# A helical minibinder against a GIY-YIG nuclease family protein

The starting design was a three-helix minibinder of 73 residues, with its first helix lying across a GIY-YIG nuclease family protein from Bradyrhizobium. Every structure and every effect on binding described here came from computational prediction, not from a laboratory test.

Target sequence: MPPYHQRDLQRQSEVPGPLVYLISTDNPEFVKIGFTTRLEGRLKSLQTASHVEPTVHLTIPGTVSLERELHRRFEAARYNREWFRLTEEIKTFIAAEGRG

Starting binder: QRLSPDDELMYEFYRMFDPLIDEAEDAIARAPTNEELVEVLRRLVERALAKAPPEERERYSEAFILFARSLLQ

Computed backbone of the complex, before any changes:
Amino acid sequence: MPPYHQRDLQRQSEVPGPLVYLISTDNPEFVKIGFTTRLEGRLKSLQTASHVEPTVHLTIPGTVSLERELHRRFEAARYNREWFRLTEEIKTFIAAEGRG
Amino acid sequence: QRLSPDDELMYEFYRMFDPLIDEAEDAIARAPTNEELVEVLRRLVERALAKAPPEERERYSEAFILFARSLLQ
């Protein structure tokens, strides 16, 4: 639900704190592992680029170092730039972090 | 807990330039070659440095290099 859920995310994103995210868009076989200080703005740009509402698999409070660590950890799954194939290894990571 | 110098730099970079990065997201995703990606990044750098205080230009240029390296893999 784009507008109302964006409003809820805005309230949470107003708290200082950068996030690492794992998000899929139009092709569910791939996940973007990225970093933002403004999740709301990043979701809007991803929706505009892909013409679909993004699927947020996971967000993690963290820094660019965490993003780099995940890129290195999942390097074998890298498809292009910040996009990775959504492998069982990544799904397991998402499930483990989401139980949290 | 103290952030590393690189994490502090990249946090400030994203705080300042996330709106520009958001605008460029589609162009970054659609660039079919590293050459076209570099052109997208060059334009992003020009816009970002125009907003940066002159005394911070070297510092933010360093942050852009780190940002670009993550994309050109």

Near one end of that helix, the binder's Asp7 hydrogen-bonded to the target's Thr63 and Ser65. Further along, its Asp18, Asp22 and Glu25 paired with a basic patch on the target, made of Lys32, Arg38 and Arg42. The following loop and the other two helices reached the target's loop around Arg81 and Glu82.

Each round was compared with the reference, the best design up to that point. Mutations were always in the binder, and were carried forward only when they produced a new reference.

## The Arg81 loop and the basic patch

Round one changed alanine 31 to aspartate and threonine 33 to aspartate. Ala31 had hydrogen-bonded through its backbone to the target's Arg81, which Thr33 only grazed. The predicted outcome for engagement of the target was a large loss, and no reliable binding mode emerged. Acids beside an arginine looked attractive, but the pair may have disturbed the shape of the binder's loop.

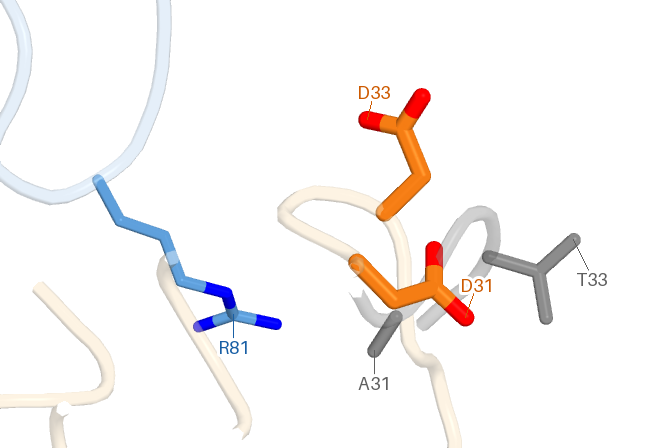
Alanine 31 and threonine 33 to aspartate near the target's Arg81, with old side chains gray, new ones orange and target residues blue. Only one of the repeated predictions is pictured each time, with dashes for its possible hydrogen bonds; the discussion ignores those that don't recur across predictions.

Round two took threonine 33 to glutamate and leucine 71 to glutamate. The threonine had brushed the target's Arg81, and the leucine had rested on its Glu82. For predicted binding, the pair was detrimental. The model could not place the binder with confidence. Repulsion from Glu82 was a plausible cause, though either mutation could have contributed.

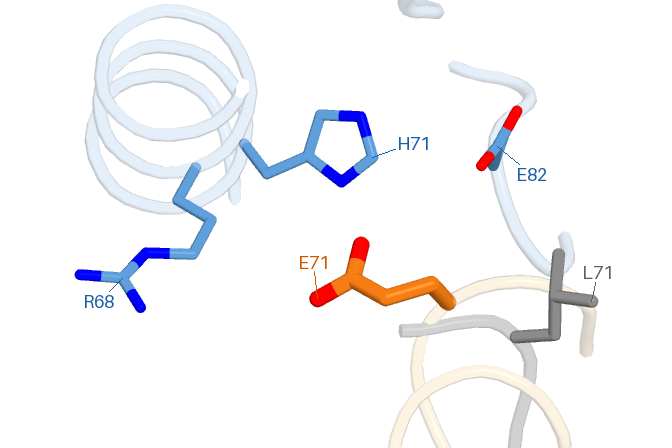
Leucine 71 to glutamate, with the target's Arg68, His71 and Glu82.

Round three tried aspartate 22 to threonine alone. The aspartate had formed salt bridges with the target's Arg38 and Arg42 and lain against Ser45. This mutation yielded a looser predicted binder, with no dependable pose. A neutral threonine could not balance two arginines, which suggested that the charge mattered here.

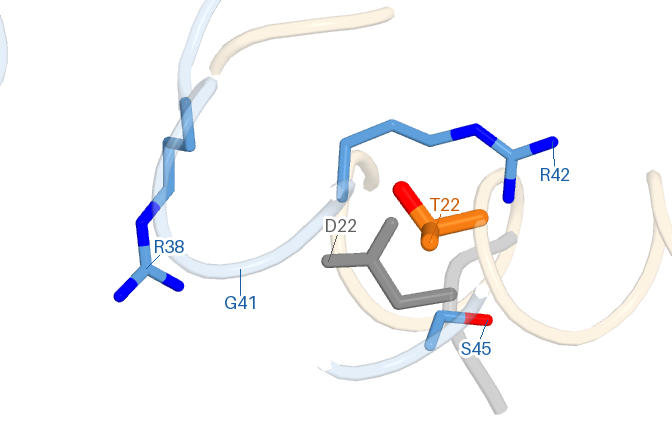
Aspartate 22 to threonine, with the target's Arg38, Gly41, Arg42 and Ser45.

Round four changed leucine 71 to lysine, at the contact with the target's Glu82. The computed outcome was an improvement, and this became the reference. Lys71 made a salt bridge with Glu82, probably a better match for an acid than leucine had offered. Elsewhere, the binder's Glu25 gained a salt bridge to the target's Arg42, while its Tyr14 lost touch with the target's Val64.

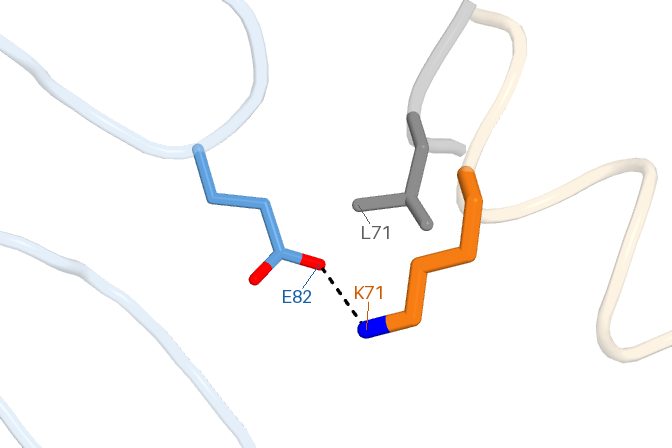
Leucine 71 to lysine, beside the target's Glu82.

## The Thr63 end, Phe35 and Glu82

Round five combined aspartate 7 to alanine with lysine 71 to phenylalanine. Asp7 had hydrogen-bonded to the target's Thr63 and Ser65, including the serine's backbone, and Lys71 had paired with Glu82. In the prediction, this was strongly detrimental to binding. No convincing complex formed, plausibly because neither nonpolar replacement could supply those polar contacts.

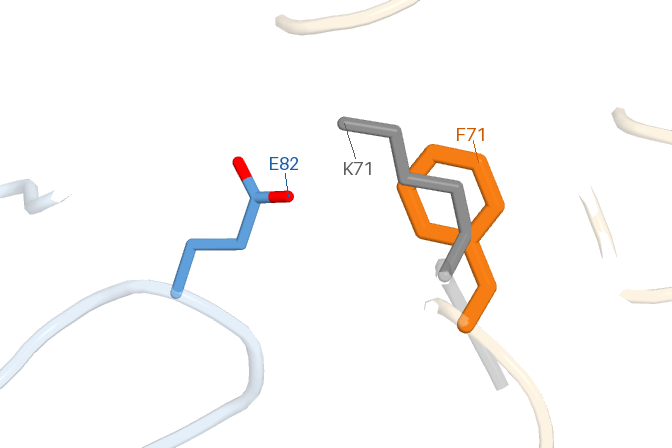
Lysine 71 to phenylalanine near the target's Glu82, overlaid on the earlier pose.

Round six changed tyrosine 14 to lysine and glutamate 25 to lysine. The tyrosine had leaned on the target's Phe35, and the glutamate had bridged its Lys32 and Arg42. The result was a much looser predicted binder whose placement was uncertain. Losing an aromatic contact and pointing a positive charge at the basic patch could each have been costly.

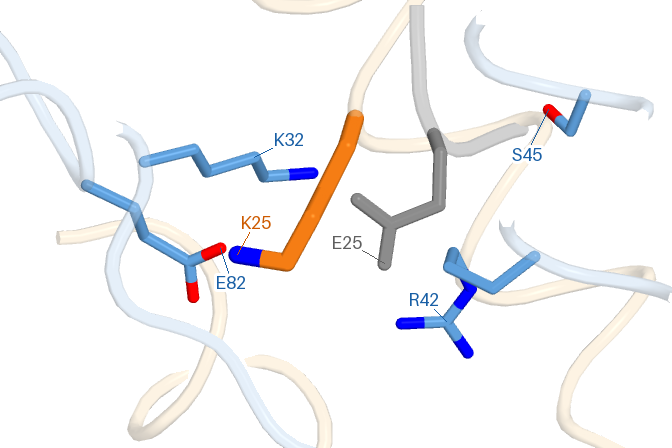
Glutamate 25 to lysine, overlaid on the earlier pose, with the target's Lys32, Arg42, Ser45 and Glu82.

Round seven took aspartate 7 to glutamate and lysine 71 to arginine, at the contacts with the target's Thr63, Ser65 and Glu82. The predicted outcome was a large loss. Glu7 still hydrogen-bonded to Thr63 and Ser65, but no longer to the serine's backbone. Arg71 kept the salt bridge but came close to the target's positive Lys32 and Arg42. Both charges were preserved, so side-chain size may have mattered at either site.

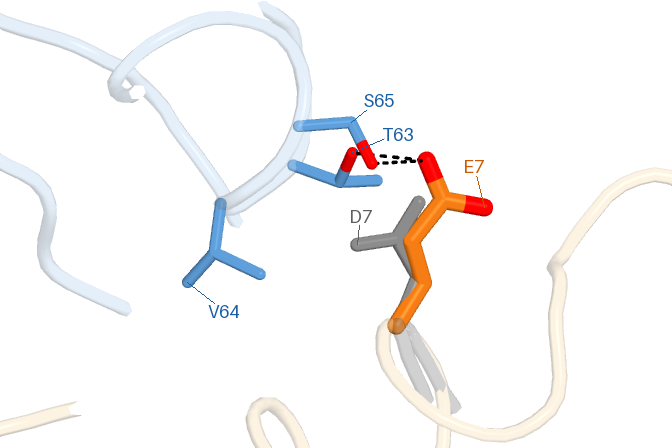
Aspartate 7 to glutamate, with the target's Thr63, Val64 and Ser65.

Round eight brought aspartate 7 to asparagine, arginine 30 to glutamine and leucine 72 to tryptophan. Asp7 had held the target's Thr63 and Ser65, Arg30 had no lasting contact, and Leu72 had skimmed the target's Arg81. For modelled binding, the set was highly detrimental. Yet Asn7 kept the aspartate's contacts, and neither Gln30 nor Trp72 settled on the target. The binder's Asp18 and Asp22 each lost a hydrogen bond, but the contacts did little to explain so large a drop.

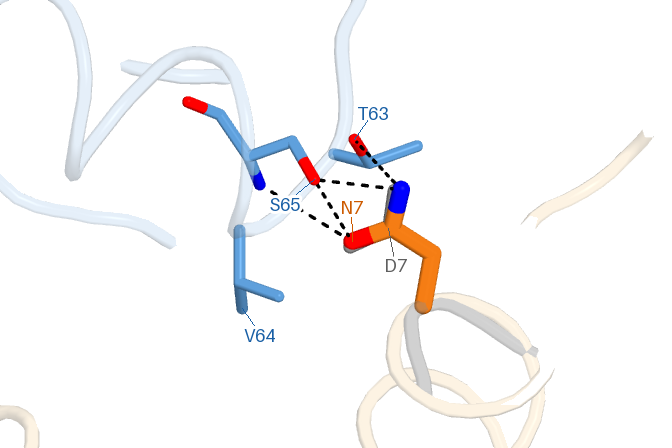
Aspartate 7 to asparagine, with the target's Thr63, Val64 and Ser65.

## Around Trp83 and along the first helix

Round nine changed alanine 31 to methionine and threonine 33 to serine. In the reference, both had made backbone hydrogen bonds to the target's Arg81. The pair yielded a binder predicted to be about equivalent, and the reference stood. The pose shifted: Met31 lay against the target's Trp83, and the binder's Pro32 took over the backbone bonding to Arg81. Gains and losses apparently cancelled.

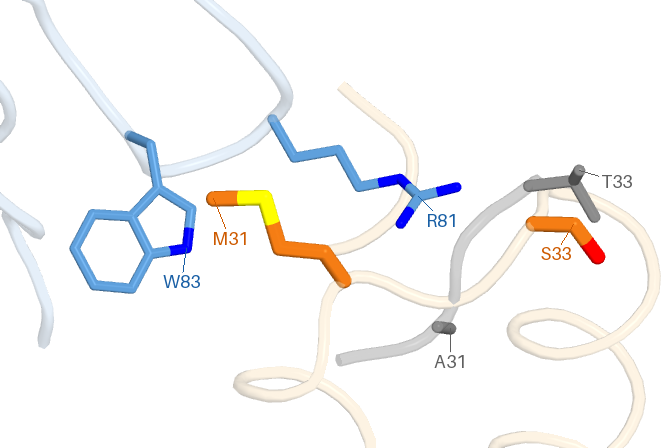
Alanine 31 to methionine and threonine 33 to serine near the target's Arg81 and Trp83, with the old binder overlaid on the new pose.

Round ten paired leucine 3 to methionine with alanine 29 to aspartate. Leu3 had only just reached the target's Thr63, and Ala29 its Asn80, Arg81 and Trp83. The predicted outcome was a large improvement, and both mutations entered the reference.

Met3 settled against Thr63. Asp29 formed a salt bridge with the target's Lys32 and both hydrogen-bonded to and packed against Trp83. Meanwhile the binder's Asp18 traded the target's Thr37 and Arg42 for Arg38. An acid able to serve two partners was an appealing explanation, but this round could not divide the credit.

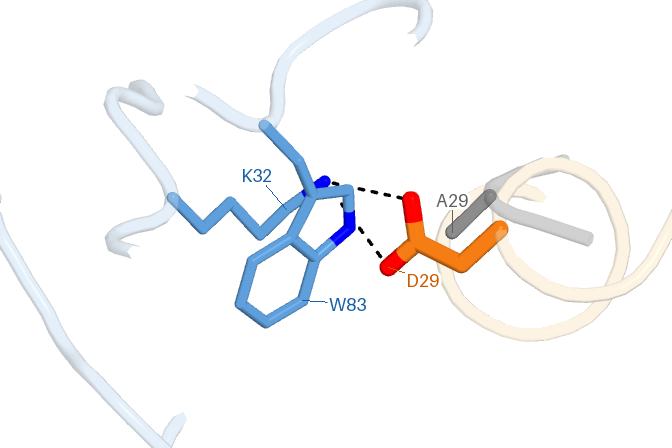
Alanine 29 to aspartate, with the target's Lys32 and Trp83.

Round eleven tried aspartate 7 to isoleucine, tyrosine 14 to phenylalanine and aspartate 18 to tyrosine. On the target, these residues had engaged Thr63 and Ser65, Phe35, and Arg38, respectively. For predicted binding, the combination was severely detrimental, leaving no trustworthy pose. Removing two acids from polar partners seemed the likeliest cause, and the subtler change at position 14 could not be judged.

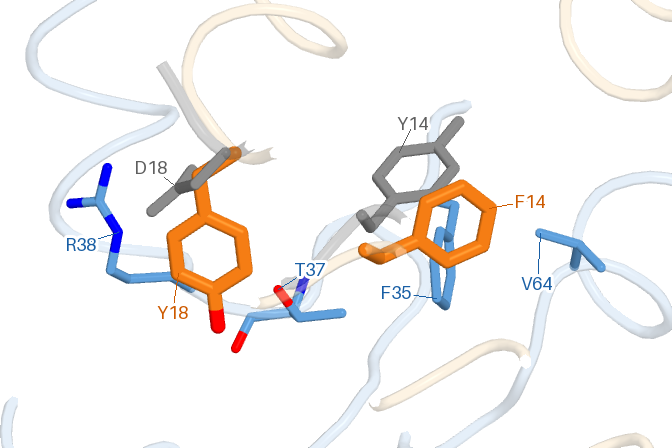
Tyrosine 14 to phenylalanine and aspartate 18 to tyrosine, overlaid on the earlier pose, with the target's Phe35, Thr37, Arg38 and Val64.

Round twelve changed tyrosine 11 to threonine, glutamate 12 to aspartate and aspartate 26 to proline. Tyr11 had covered the target's Pro18 and Thr37, while Glu12 had no stable partner. Asp26 had paired with the target's Arg42, hydrogen-bonded to Ser45 and touched Ala49. Together they yielded a tighter predicted binder, which became the reference.

Thr11 kept only Pro18, Pro26 kept only Ala49, and Asp12 remained unengaged. However, the binder's Asp18 gave up its salt bridge to Arg38 and gained hydrogen bonds to the target's Thr37 and the backbone of Thr37 and Arg38. Proline usually strains a helix, but the three mutations together may have seated this one better.

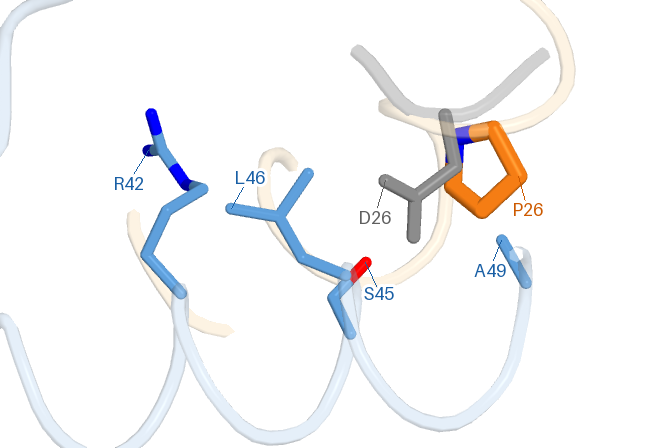
Aspartate 26 to proline, with the target's Arg42, Ser45, Leu46 and Ala49.

## The surface from Thr37 to Lys32

Round thirteen took arginine 15 to alanine and valine 38 to arginine. Arg15 had lain on the target's Thr37, and Val38 had no regular contact. The computed outcome was essentially no change, so neither was kept. Ala15 scarcely reached Thr37, and the binder's new Arg38 found no partner, suggesting that the long side chain at position 15 contributed little.

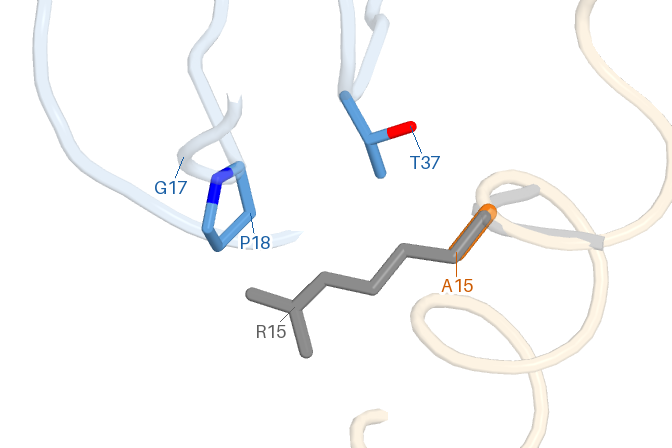
Arginine 15 to alanine, with the target's Gly17, Pro18 and Thr37.

Round fourteen combined aspartate 18 to glutamine, aspartate 29 to alanine and leucine 49 to lysine. Asp18 had hydrogen-bonded along the target's Thr36, Thr37 and Arg38 and paired with Arg42. Asp29 had held the target's Lys32 and Trp83, while Leu49 had no steady partner. For predicted binding, this was detrimental. Gln18 kept the threonines but lost both arginines, Ala29 only brushed the target's Ala49, and Lys49 stayed unengaged. The two missing charges probably accounted for the decline.

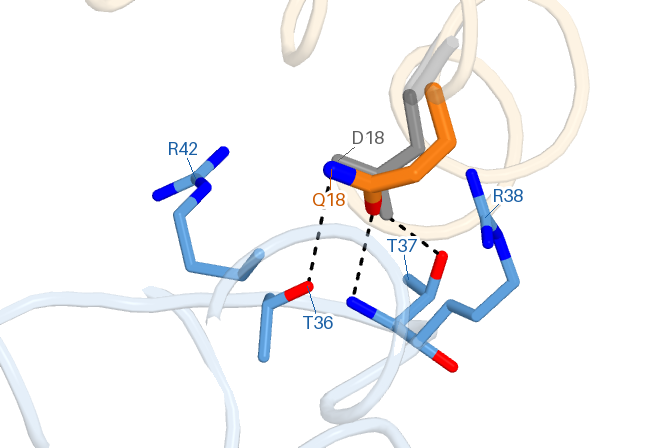
Aspartate 18 to glutamine, with the target's Thr36, Thr37, Arg38 and Arg42.

Round fifteen changed only proline 19 to aspartate. The proline had made glancing contact with the target's Arg38. This yielded a far looser predicted binder, with no well-defined placement. An acid might have suited the arginine, so the contacts did not explain the result. Perhaps the proline shaped the helix beside the binder's Asp18.

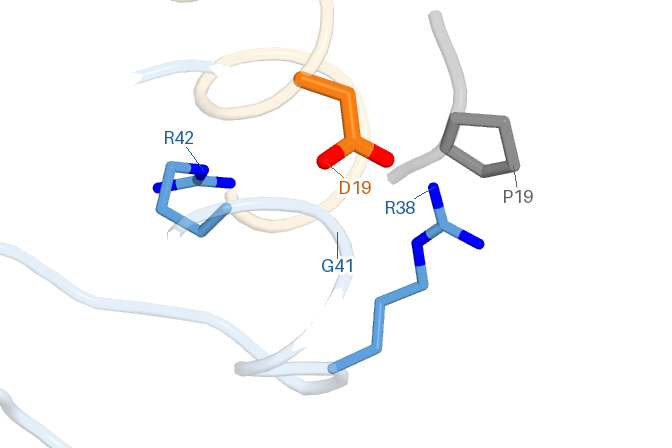
Proline 19 to aspartate, overlaid on the earlier pose, with the target's Arg38, Gly41 and Arg42.

Round sixteen tried glutamate 25 to aspartate, where the glutamate had bridged the target's Lys32 and Arg42. The predicted outcome was no real change, and the reference stayed. Asp25 kept both salt bridges, although the binder's Asp22 lost its pairing with the target's Arg38. Charge seemed more important than length at position 25.

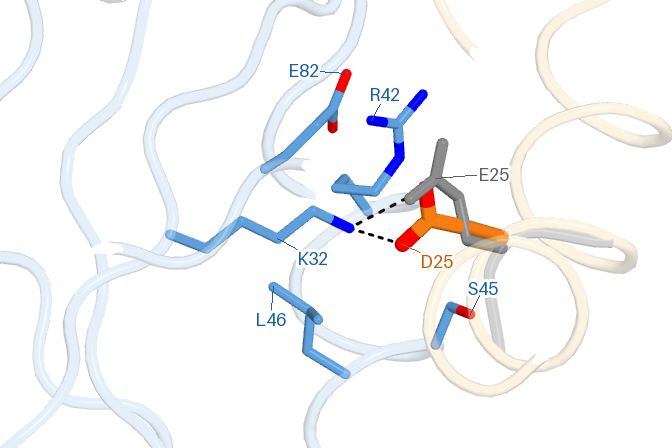
Glutamate 25 to aspartate, with the target's Lys32, Arg42, Ser45, Leu46 and Glu82.

Round seventeen brought aspartate 7 to leucine, aspartate 18 to lysine and leucine 37 to aspartate. Asp7 had bonded to the target's Thr63 and Ser65, Asp18 to its Thr37 loop and Arg42, and Leu37 had rested against its Arg81. For modelled binding, this was very detrimental, and no credible pose remained. Lysine facing arginines and leucine facing hydroxyls were both likely mismatches, though no mutation could be blamed alone.

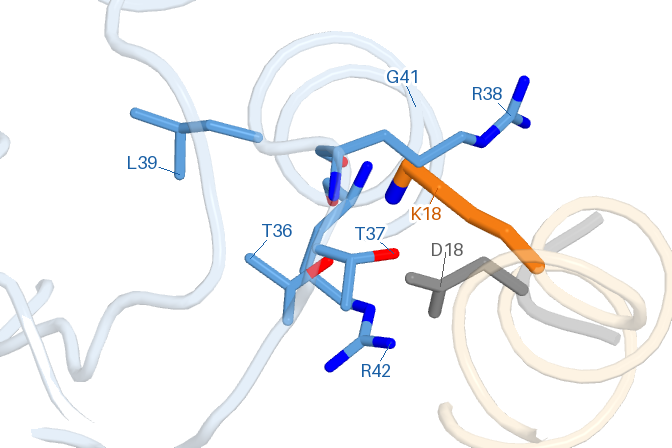
Aspartate 18 to lysine, overlaid on the earlier pose, with the target's Thr36, Thr37, Arg38, Leu39, Gly41 and Arg42.

Round eighteen changed proline 19 to valine, revisiting the light contact with the target's Arg38. It yielded a much looser predicted binder that could not be reliably positioned. Since an acid and a small hydrophobic residue had fared alike, proline's constraint on the backbone was probably what mattered.

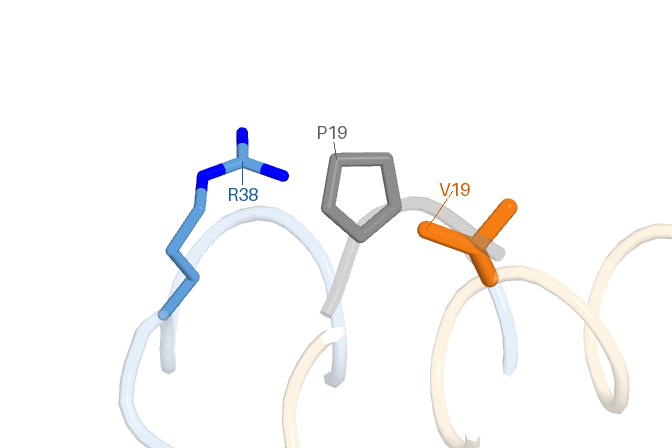
Proline 19 to valine, beside the target's Arg38.

Round nineteen paired arginine 15 to glutamate with aspartate 29 to alanine. Arg15 had touched the target's Thr37, and Asp29 its Lys32 and Trp83. The predicted outcome was a loss. Glu15 still lay on Thr37, but Ala29 gave up both partners, and the binder's Glu25 lost its salt bridge to the target's Arg42. Both variants that removed Asp29 had declined, which supported its importance without isolating it.

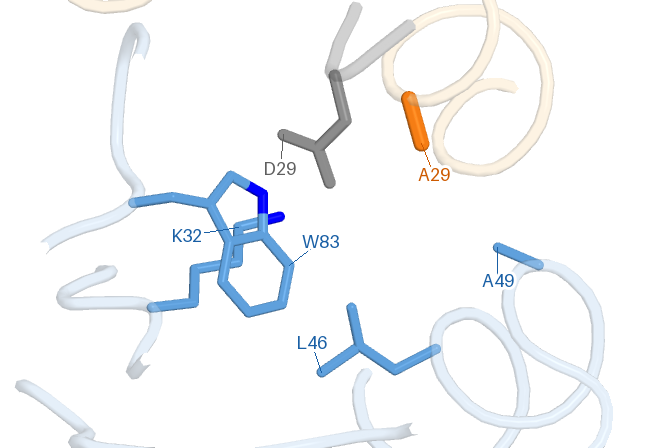
Aspartate 29 to alanine, with the target's Lys32, Leu46, Ala49 and Trp83.

## The whole interface

The best design was the reference from round twelve. It carried leucine 3 to methionine, tyrosine 11 to threonine, glutamate 12 to aspartate, aspartate 26 to proline, alanine 29 to aspartate and leucine 71 to lysine. It was predicted to bind far better than the starting design, through a confidently modelled interface.

Final binder: QRMSPDDELMTDFYRMFDPLIDEAEPAIDRAPTNEELVEVLRRLVERALAKAPPEERERYSEAFILFARSKLQ

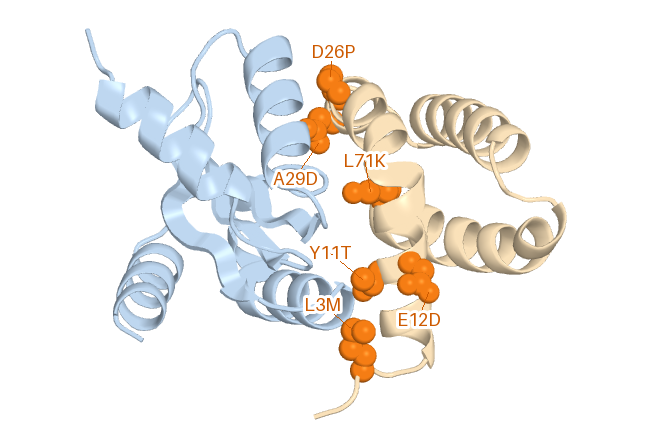
The final complex, with the target pale blue, the binder pale orange and side chains that differ from the start as orange spheres.

Above all, the predictions favored a row of acids on the binder's first helix, facing the target's basic patch. Asp18 served the target's Thr37 loop and Arg42, Asp22 its Arg38 and Arg42, either acid at position 25 its Lys32 and Arg42, and Asp29 its Lys32 and Trp83. Single mutations supported keeping the binder's Asp22 and Pro19, and placing lysine at position 71 opposite the target's Glu82.

The favored design also kept Asp7 against the target's Thr63 and Ser65. Every variant replacing it fared far worse, though always with other mutations present. Packing came from the binder's Met3, Met10, Thr11, Tyr14, Pro26 and Leu37, against the target's Thr63, Val64, Pro18, Phe35, Ala49 and Arg81, respectively, while position 15 appeared tolerant.

The predictions argued against neutralizing or reversing the acidic row, replacing the binder's Pro19, or adding acids to its loop beside the target's Arg81. A nearby opposite charge was not enough to justify a mutation, probably because the binder also had to keep the shape that presented its side chains.